Student: Which surface of the target does this binder cover?

The target is a putative gamma-glutamylcyclotransferase from Hypocreomycetidae: MSGDYTAFFYGTLMVPEVFFTVTLNTASPPKALSDLYAFCPAVLKDHARHRVVHEDYPGVIAEQGHSVLGVFATGLTEANLEKLDLFEGPEYQRQSVSVTVLDKNGKEVKEVKTNTYIFIDADLLEKREWDIEEFKSEKLSMWTRNEFVFEGCLVPANVKTNST

The starting design is a minibinder of 84 residues: MSRKARVLRRLIEDLIEAIADEPGADEALEELADGMRAIRADGSEETLRRVAELVDRLLERYRERQGEMRDSLRAYRRVFYEEQ

The predicted pose of the binder on its target:
């Protein structure tokens, strides 16, 4: 495959400062550099996001009938994936999955095959799903304060002409 | 992606990481980002040569940081200069 890599994030890597620290060794890259990446809201179907026992971060596993709201990132390099693999560490395995990309209104736009980090040991996950509404209330202001995360996702919506 | 393009992109990423927090590096980071965009848009020999010239200039400016990218720098020099 030629071209850039992609990934779906559902936890701490959705925070821009975390993502850029891992991939670019700076939490606040200049715009020219951060614009190499694009981020869209996306849904990972037939998976559930659980809190890791005794931790504040989640793990995702396959679970029919459940869905995970997260971020689809494009523009990643092979070096970025290597750094992300190291950051996630031995608790997660990078796997190929299909996600549904959403527009700014939450409507499904397209389905894409991408990478995500699946939690390895289900015994270390709480039985209940991770509370996404709690995450939204605690992290959403930080997330929306850094609006560039969704600028790439809005570009397709802003190109309502016939260009692609 | 050609082998030249892949090797050059990898060195650019390592260079970005090495100088990301250097005082006064913003212009160099912008040039490197522009190089990454150019390679992504057009992997032609002319584009790769032009970006390699930029990279060579920045490698010299930041020569004390080259130890942080030893493997990618060795691959770059082999592909762009030793095999040509």
């Amino acid at each position: 495959m030629s071209g850039d890599y992609t990934a779906f994030f559902y936890g701490t890597l959705m925070v821009p400062e975390v993502f850029f620290t891992v991939t670019l060794n700076t939490a606040s890259p200049p715009k020219a550099l951060s614009d190499l990446y694009a981020f869209c809201p996306a849904v990972l179907k037939d998976h559930a996001r659980h809190r890791v026992v005794h931790e504040d971060y989640p793990g995702v596993i396959a679970e029919q009938g459940h869905s995970v709201l997260g971020v689809f990132a494009t523009g990643l390099t092979e070096a970025n994936l290597e750094k992300l693999d190291l950051f996630e560490g031995p608790e997660y395995q990078r796997q190929s999955v299909s996600v549904t990309v959403l527009d700014k209104n939450g409507k499904e736009v397209k389905e894409v095959k991408t990478n995500t980090y699946i939690f390895i040991d289900a015994d270390l996950l709480e039985k209940r799903e991770w509370d996404i509404e709690e995450f939204k209330s605690e992290k959403l202001s930080m997330w929306t304060r850094n609006e560039f995360v969704f600028e790439g996702c809005l570009v397709p919506a802003n190109v309502k002409t016939n260009s692609t | 992606m050609s082998r030249k393009a892949r090797v050059l992109r990898r060195l650019i990423e390592d260079l970005i990481e090495a100088i990301a927090d250097e005082p006064g590096a913003d212009e160099a980071l912008e040039e490197l980002a522009d190089g990454m965009r150019a390679i992504r848009a057009d992997g032609s020999e002319e584009t790769l040569r032009r970006v390699a010239e930029l990279v060579d200039r920045l490698l010299e400016r930041y020569r004390e940081r080259q130890g942080e990218m030893r493997d990618s720098l060795r691959a770059y020099r082999r592909v762009f200069y030793e095999e040509q």

Tutor: It covers a largely helical patch where leucines, alanines and a proline are bordered by polar and charged residues. The binder's first two helices lie against it. Nothing here is measured in a lab: the structures are computed, and each effect is judged from the predicted interface.

Student: Each round is compared with the best design so far, the incumbent. Is the R10E variant worse at binding than the start?

Tutor: Yes, it is predicted to be worse. Binder R10, on helix 1, rests against target A79 and forms a salt bridge with target E82. Glutamate would put like charges together, which may explain why the variant has no reliable pose.

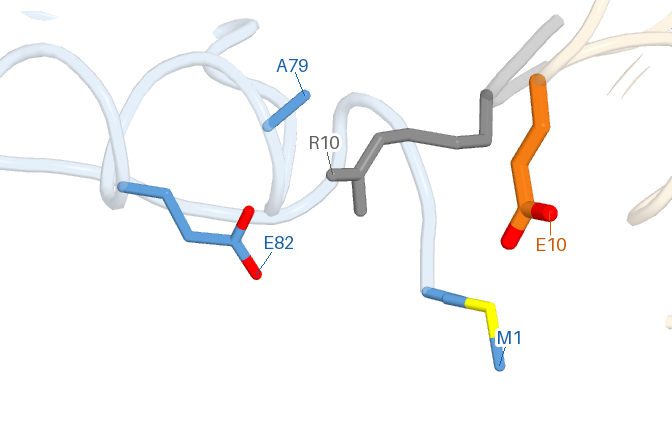
R10E near target A79 and E82, with the old side chain gray, the new one orange and target residues blue. Only one of the repeated predictions is pictured each time, with dashes for its possible hydrogen bonds; the description keeps to bonds found in a majority of the models.

Student: Would R40E be a gain or a loss for binding?

Tutor: A predicted loss. On binder helix 2, R40 pairs with target D4 and hydrogen bonds to the target backbone at L36 and G75. The variant cannot be placed with confidence, perhaps because glutamate repels D4 and cannot donate those bonds.

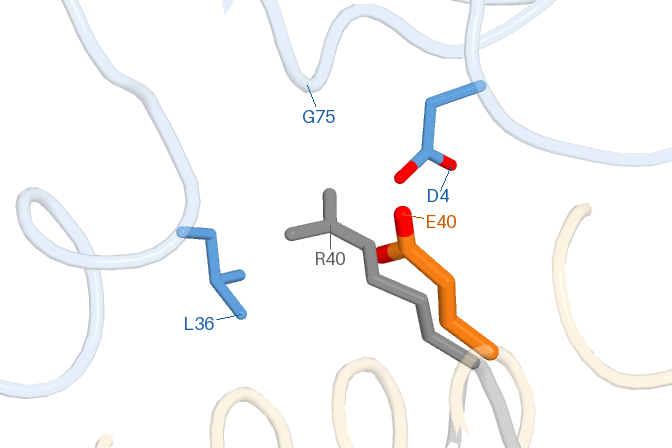
R40E laid onto the earlier pose, beside target D4, L36 and G75.

Student: Can M36Q out-bind the incumbent?

Tutor: No, it is expected to fall short. Binder M36, on helix 2, only grazes target L36 and T77, yet with glutamine the pose is uncertain. Such light contacts hardly explain that, though a nonpolar side chain may matter here.

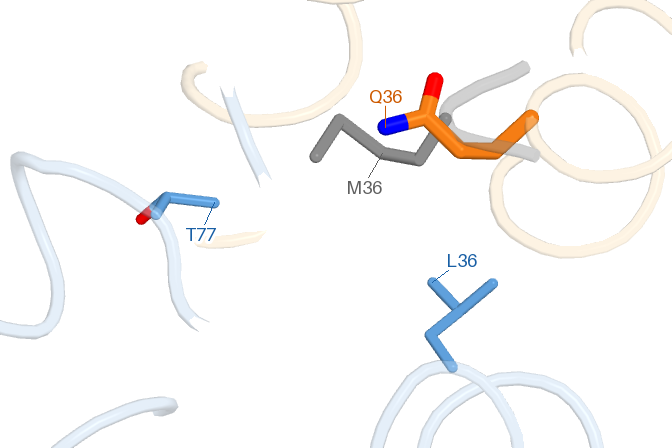
M36Q beside target L36 and T77.

Student: Is A20D worse at binding than the incumbent?

Tutor: Yes, in the prediction, which offers no dependable pose. Binder A20, on helix 1, sits against target T26. Aspartate adds size and a charge that would be costly to shield from water, and either could be the trouble.

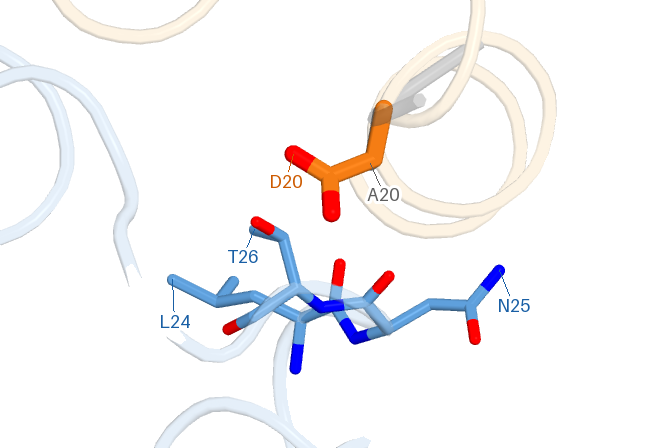
A20D laid onto the earlier pose, with target L24, N25 and T26.

Student: Would I16Y be a gain or a loss?

Tutor: A loss in modelled binding. I16, on binder helix 1, makes a hydrophobic contact with target L33. The variant finds no convincing placement, so I can only infer that tyrosine's rigid ring and polar tip fit poorly there.

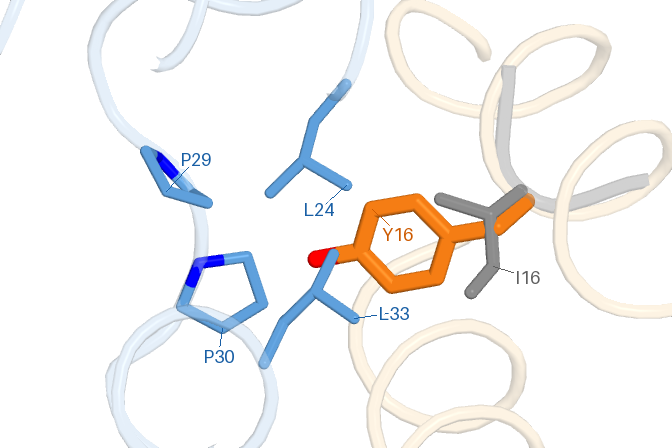
I16Y laid onto the earlier pose, among target L24, P29, P30 and L33.

Student: Can the A33F variant out-bind the incumbent?

Tutor: No, its predicted binding falls short, and its pose is unresolved. Binder A33, on helix 2, nestles against target A32, L33 and L36. Its methyl group lets the helices approach closely, whereas a phenyl ring would probably hold them apart.

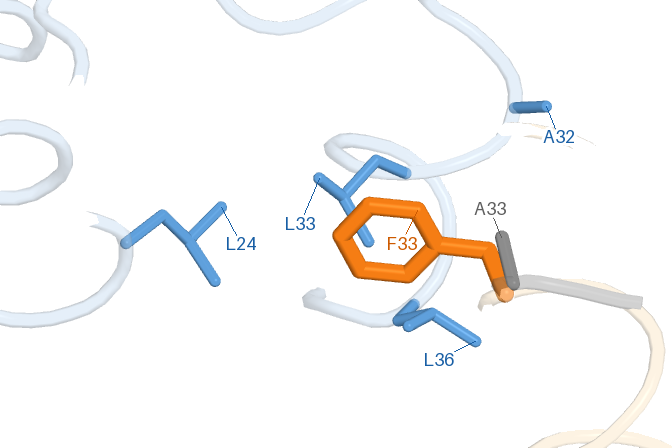
A33F laid onto the earlier pose, against target A32, L33 and L36.

Student: Is R10Q worse at binding the target?

Tutor: Yes, it is computed to be worse, with no trustworthy pose. Neutral glutamine should not repel target E82, so repulsion alone cannot cover both changes here. Each removes the positive charge and shortens the side chain that meets target A79, and either may count.

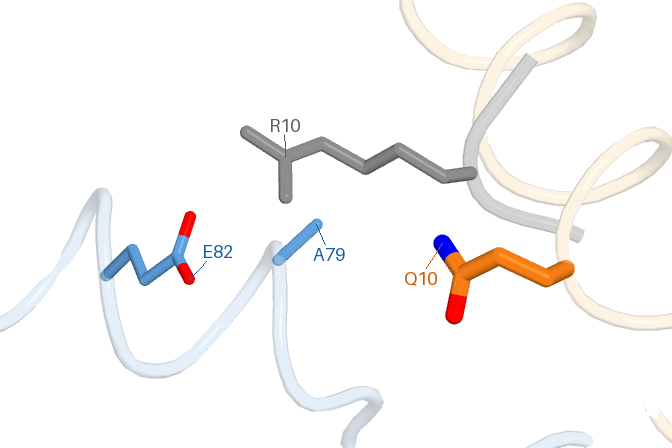
R10Q near target A79 and E82.

Student: Would R40L bring a gain or a loss?

Tutor: A loss of predicted binding, and the placement is doubtful. Leucine can neither pair with target D4 nor reach out with hydrogen bonds to the backbone of target L36 and G75. Nonpolar bulk seems a poor substitute for arginine's polar end.

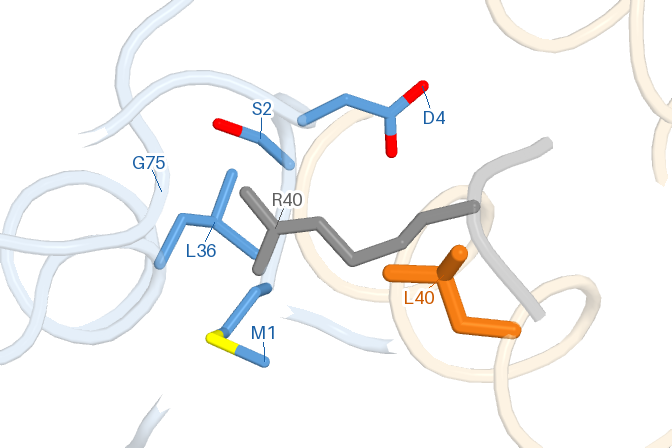
R40L with target D4, L36 and G75.

Student: Can R40T out-bind the incumbent?

Tutor: No, it is predicted to fall short, again without a settled pose. Threonine is polar, but it is uncharged and probably too short to span the gap to target D4 and the backbone that arginine reaches.

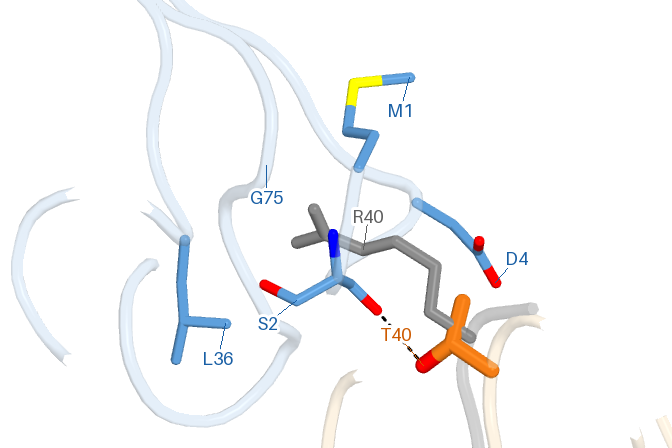
R40T with target D4, L36 and G75.

Student: Is the A33L variant a worse binder than the incumbent?

Tutor: Yes, by prediction, and no clear pose emerges. Leucine is hydrophobic like target A32, L33 and L36, which surround the original alanine. Since phenylalanine also loses, lack of room is the likely reason.

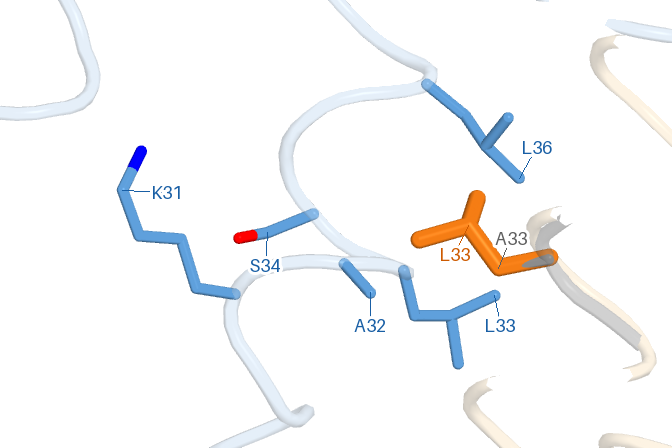
A33L laid onto the earlier pose, against target A32, L33 and L36.

Student: Would L29I be a gain or a loss for binding?

Tutor: A computed loss. Binder L29, on helix 2, leans on target P30 and L33, while the variant cannot be reliably positioned. Isoleucine is the same size but branches nearer the backbone, so shape may be the issue.

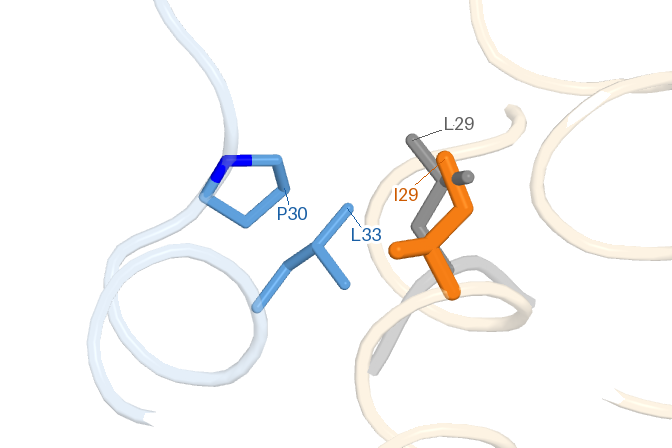
L29I beside target P30 and L33.

Student: Can E17L out-bind the incumbent?

Tutor: Yes, it can, by a large predicted margin, and it becomes the incumbent. On binder helix 1, E17 touches target N25 and forms a salt bridge with target K83. Leucine instead meets target L33, plausibly enlarging the hydrophobic center of the interface.

The pose also shifts. Binder M1 reaches target G3, and binder R6 gains packing and a salt bridge with target E78. Binder E13, L29 and E30 give up their packing against target T77, P30 and A32, respectively. The benefit may come partly from this rearrangement.

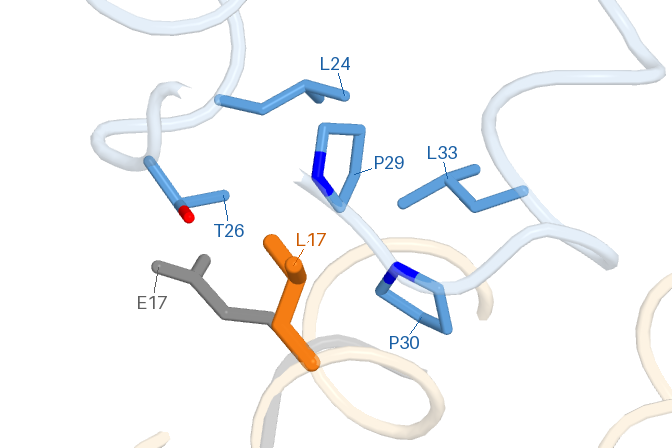
E17L with the old binder laid onto the new pose, near target L24, P30 and L33.

Student: With E17L carried forward, is R37N worse at binding than the incumbent?

Tutor: Yes, it is predicted to be far worse. Binder R37, on helix 2, lies against target L36, whereas asparagine only brushes that residue and target S2. Arginine's long stem probably provides useful packing. The pose moves, and binder M1 and R6 lose target G3 and E78. Contacts gained by binder E13, L17 and L29 apparently do not compensate.

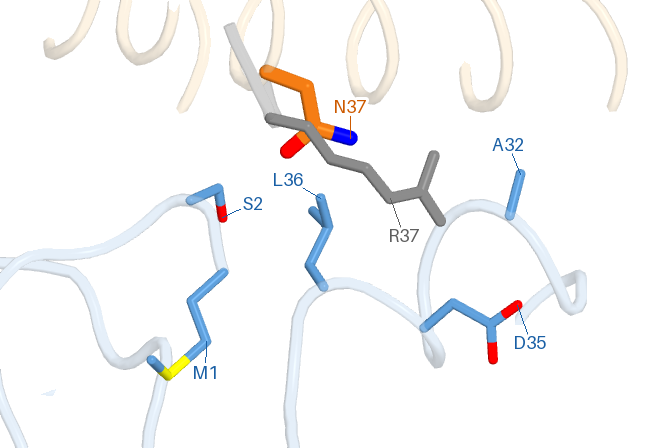
R37N near target S2, D35 and L36.

Student: Would I39H be a gain or a loss?

Tutor: A large loss in expected binding. Binder I39, on helix 2, scarcely reaches target S2. Histidine settles against target M1, as do binder L8 and R9 in a shifted pose, while binder M1 and R6 part from target G3 and E78. Isoleucine might support the binder's own fold, but the contacts cannot establish that.

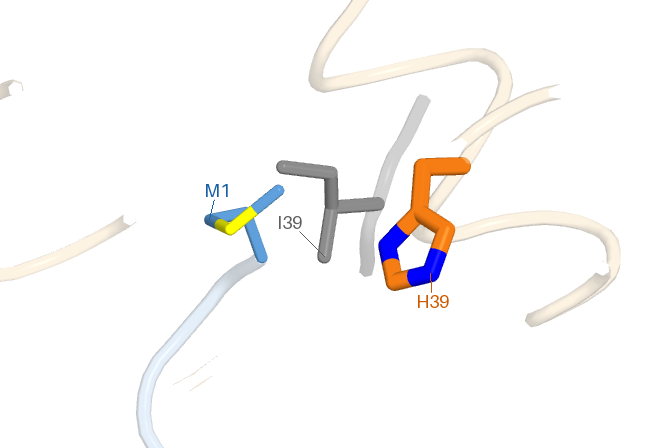
I39H with the old binder laid onto the new pose, beside target M1.

Student: Can the R40A variant out-bind the incumbent?

Tutor: No, it falls far short in the prediction. In the incumbent, R40 presses against target L36 and G75 and hydrogen bonds to their backbone. Alanine merely skims target S2, G3 and D4. Binder R9 and E13 also lose hydrogen bonds to target G3 and N80, and binder R10 leaves target A79, suggesting that R40 steadies the other helix's contacts too.

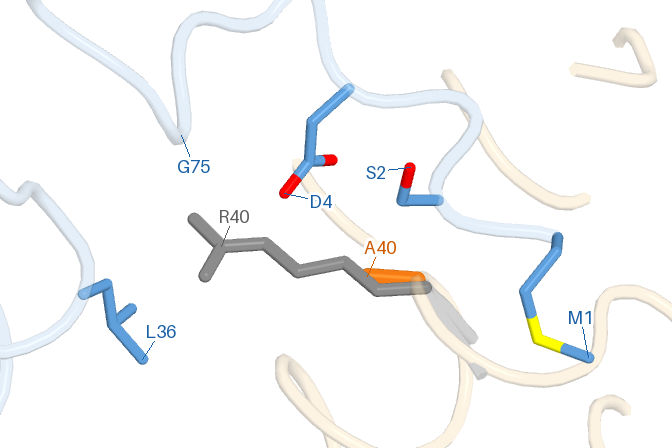
R40A with target S2, D4, L36 and G75.

Student: Is L29M worse at binding than the incumbent?

Tutor: No, it is predicted to be better, so E17L/L29M becomes the incumbent. With E17L alone, binder L29 makes only glancing contact with target P30 and A32. Methionine packs against P30, probably helped by its longer, unbranched chain, which also fits the loss with isoleucine.

Binder M1 and E30 gain contacts with target Y5 and A32. Binder R10 loses its salt bridge to target E82, so that pairing seems dispensable in this pose.

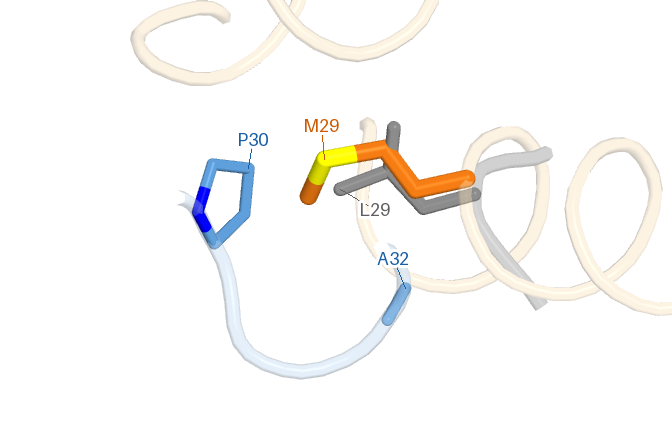
L29M beside target P30 and A32.

Student: Would adding I16M be a gain or a loss?

Tutor: Neither one: predicted binding is about the same, and the incumbent keeps I16. Methionine retains isoleucine's contact with target L33 and adds target A32, which binder M29 now meets too. However, binder E30 and A33 lose A32, and binder M1 loses target Y5. The exchanges seem to cancel.

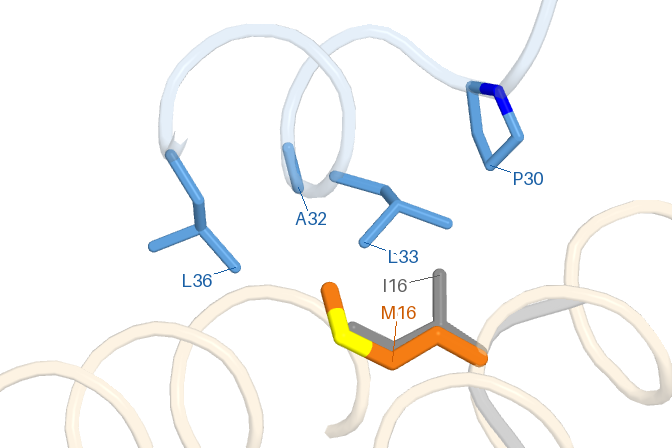
I16M near target A32 and L33.

Student: Can R40K out-bind the incumbent?

Tutor: No, it is modelled to fall short. Lysine touches target D4 and forms a salt bridge with it. It lacks arginine's packing and hydrogen bonds at target L36 and G75, as well as the bond between this position's backbone and that of target G3. Positive charge thus seems insufficient without arginine's broad head of hydrogen bond donors.

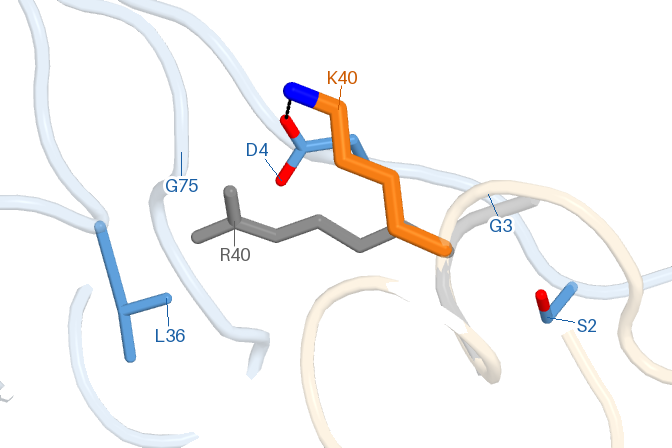
R40K with target G3, D4, L36 and G75.

Student: Which design ranks highest overall?

Tutor: E17L/L29M, which is predicted to bind far better than the start and has a confidently modelled interface.

Its sequence is: MSRKARVLRRLIEDLILAIADEPGADEAMEELADGMRAIRADGSEETLRRVAELVDRLLERYRERQGEMRDSLRAYRRVFYEEQ

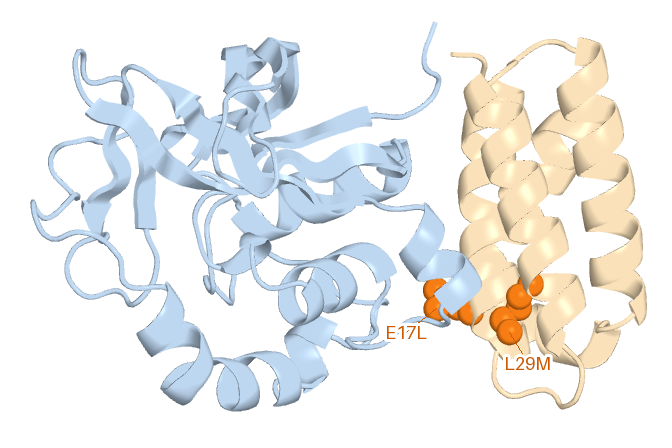
The whole final complex, with the target pale blue, the binder pale orange and the E17L/L29M side chains as orange spheres.

Student: What does this target want from a binder?

Tutor: The predictions favor a hydrophobic center with closely fitted shapes. Binder L17 covers target L24 and L33, binder I16 also meets L33, and binder M29 reaches target P30. Methionine serves about equally well at position 16. Alanine is preferred at binder positions 20, against target P30, and 33, against target A32 and L36. The long side chains of binder M36 and R37 also cover target L36.

Around that center, they favor arginine at binder position 40, bonding to the target backbone at L36 and G75, and every replacement tried there ranks lower. Arginine is also preferred at position 10, against target A79. Binder R6 pairs with target E78, binder R9 bonds to target G3, and binder E13 bonds to target Y37 and N80, though no round tests these three.

In the binder, the predictions argue against acidic residues at 10, 17, 20 and 40, bulk at 33, tyrosine at 16 and isoleucine at 29. They also disfavor glutamine at 10 or 36, asparagine at 37, and histidine at 39, even though the isoleucine there has little contact with the target.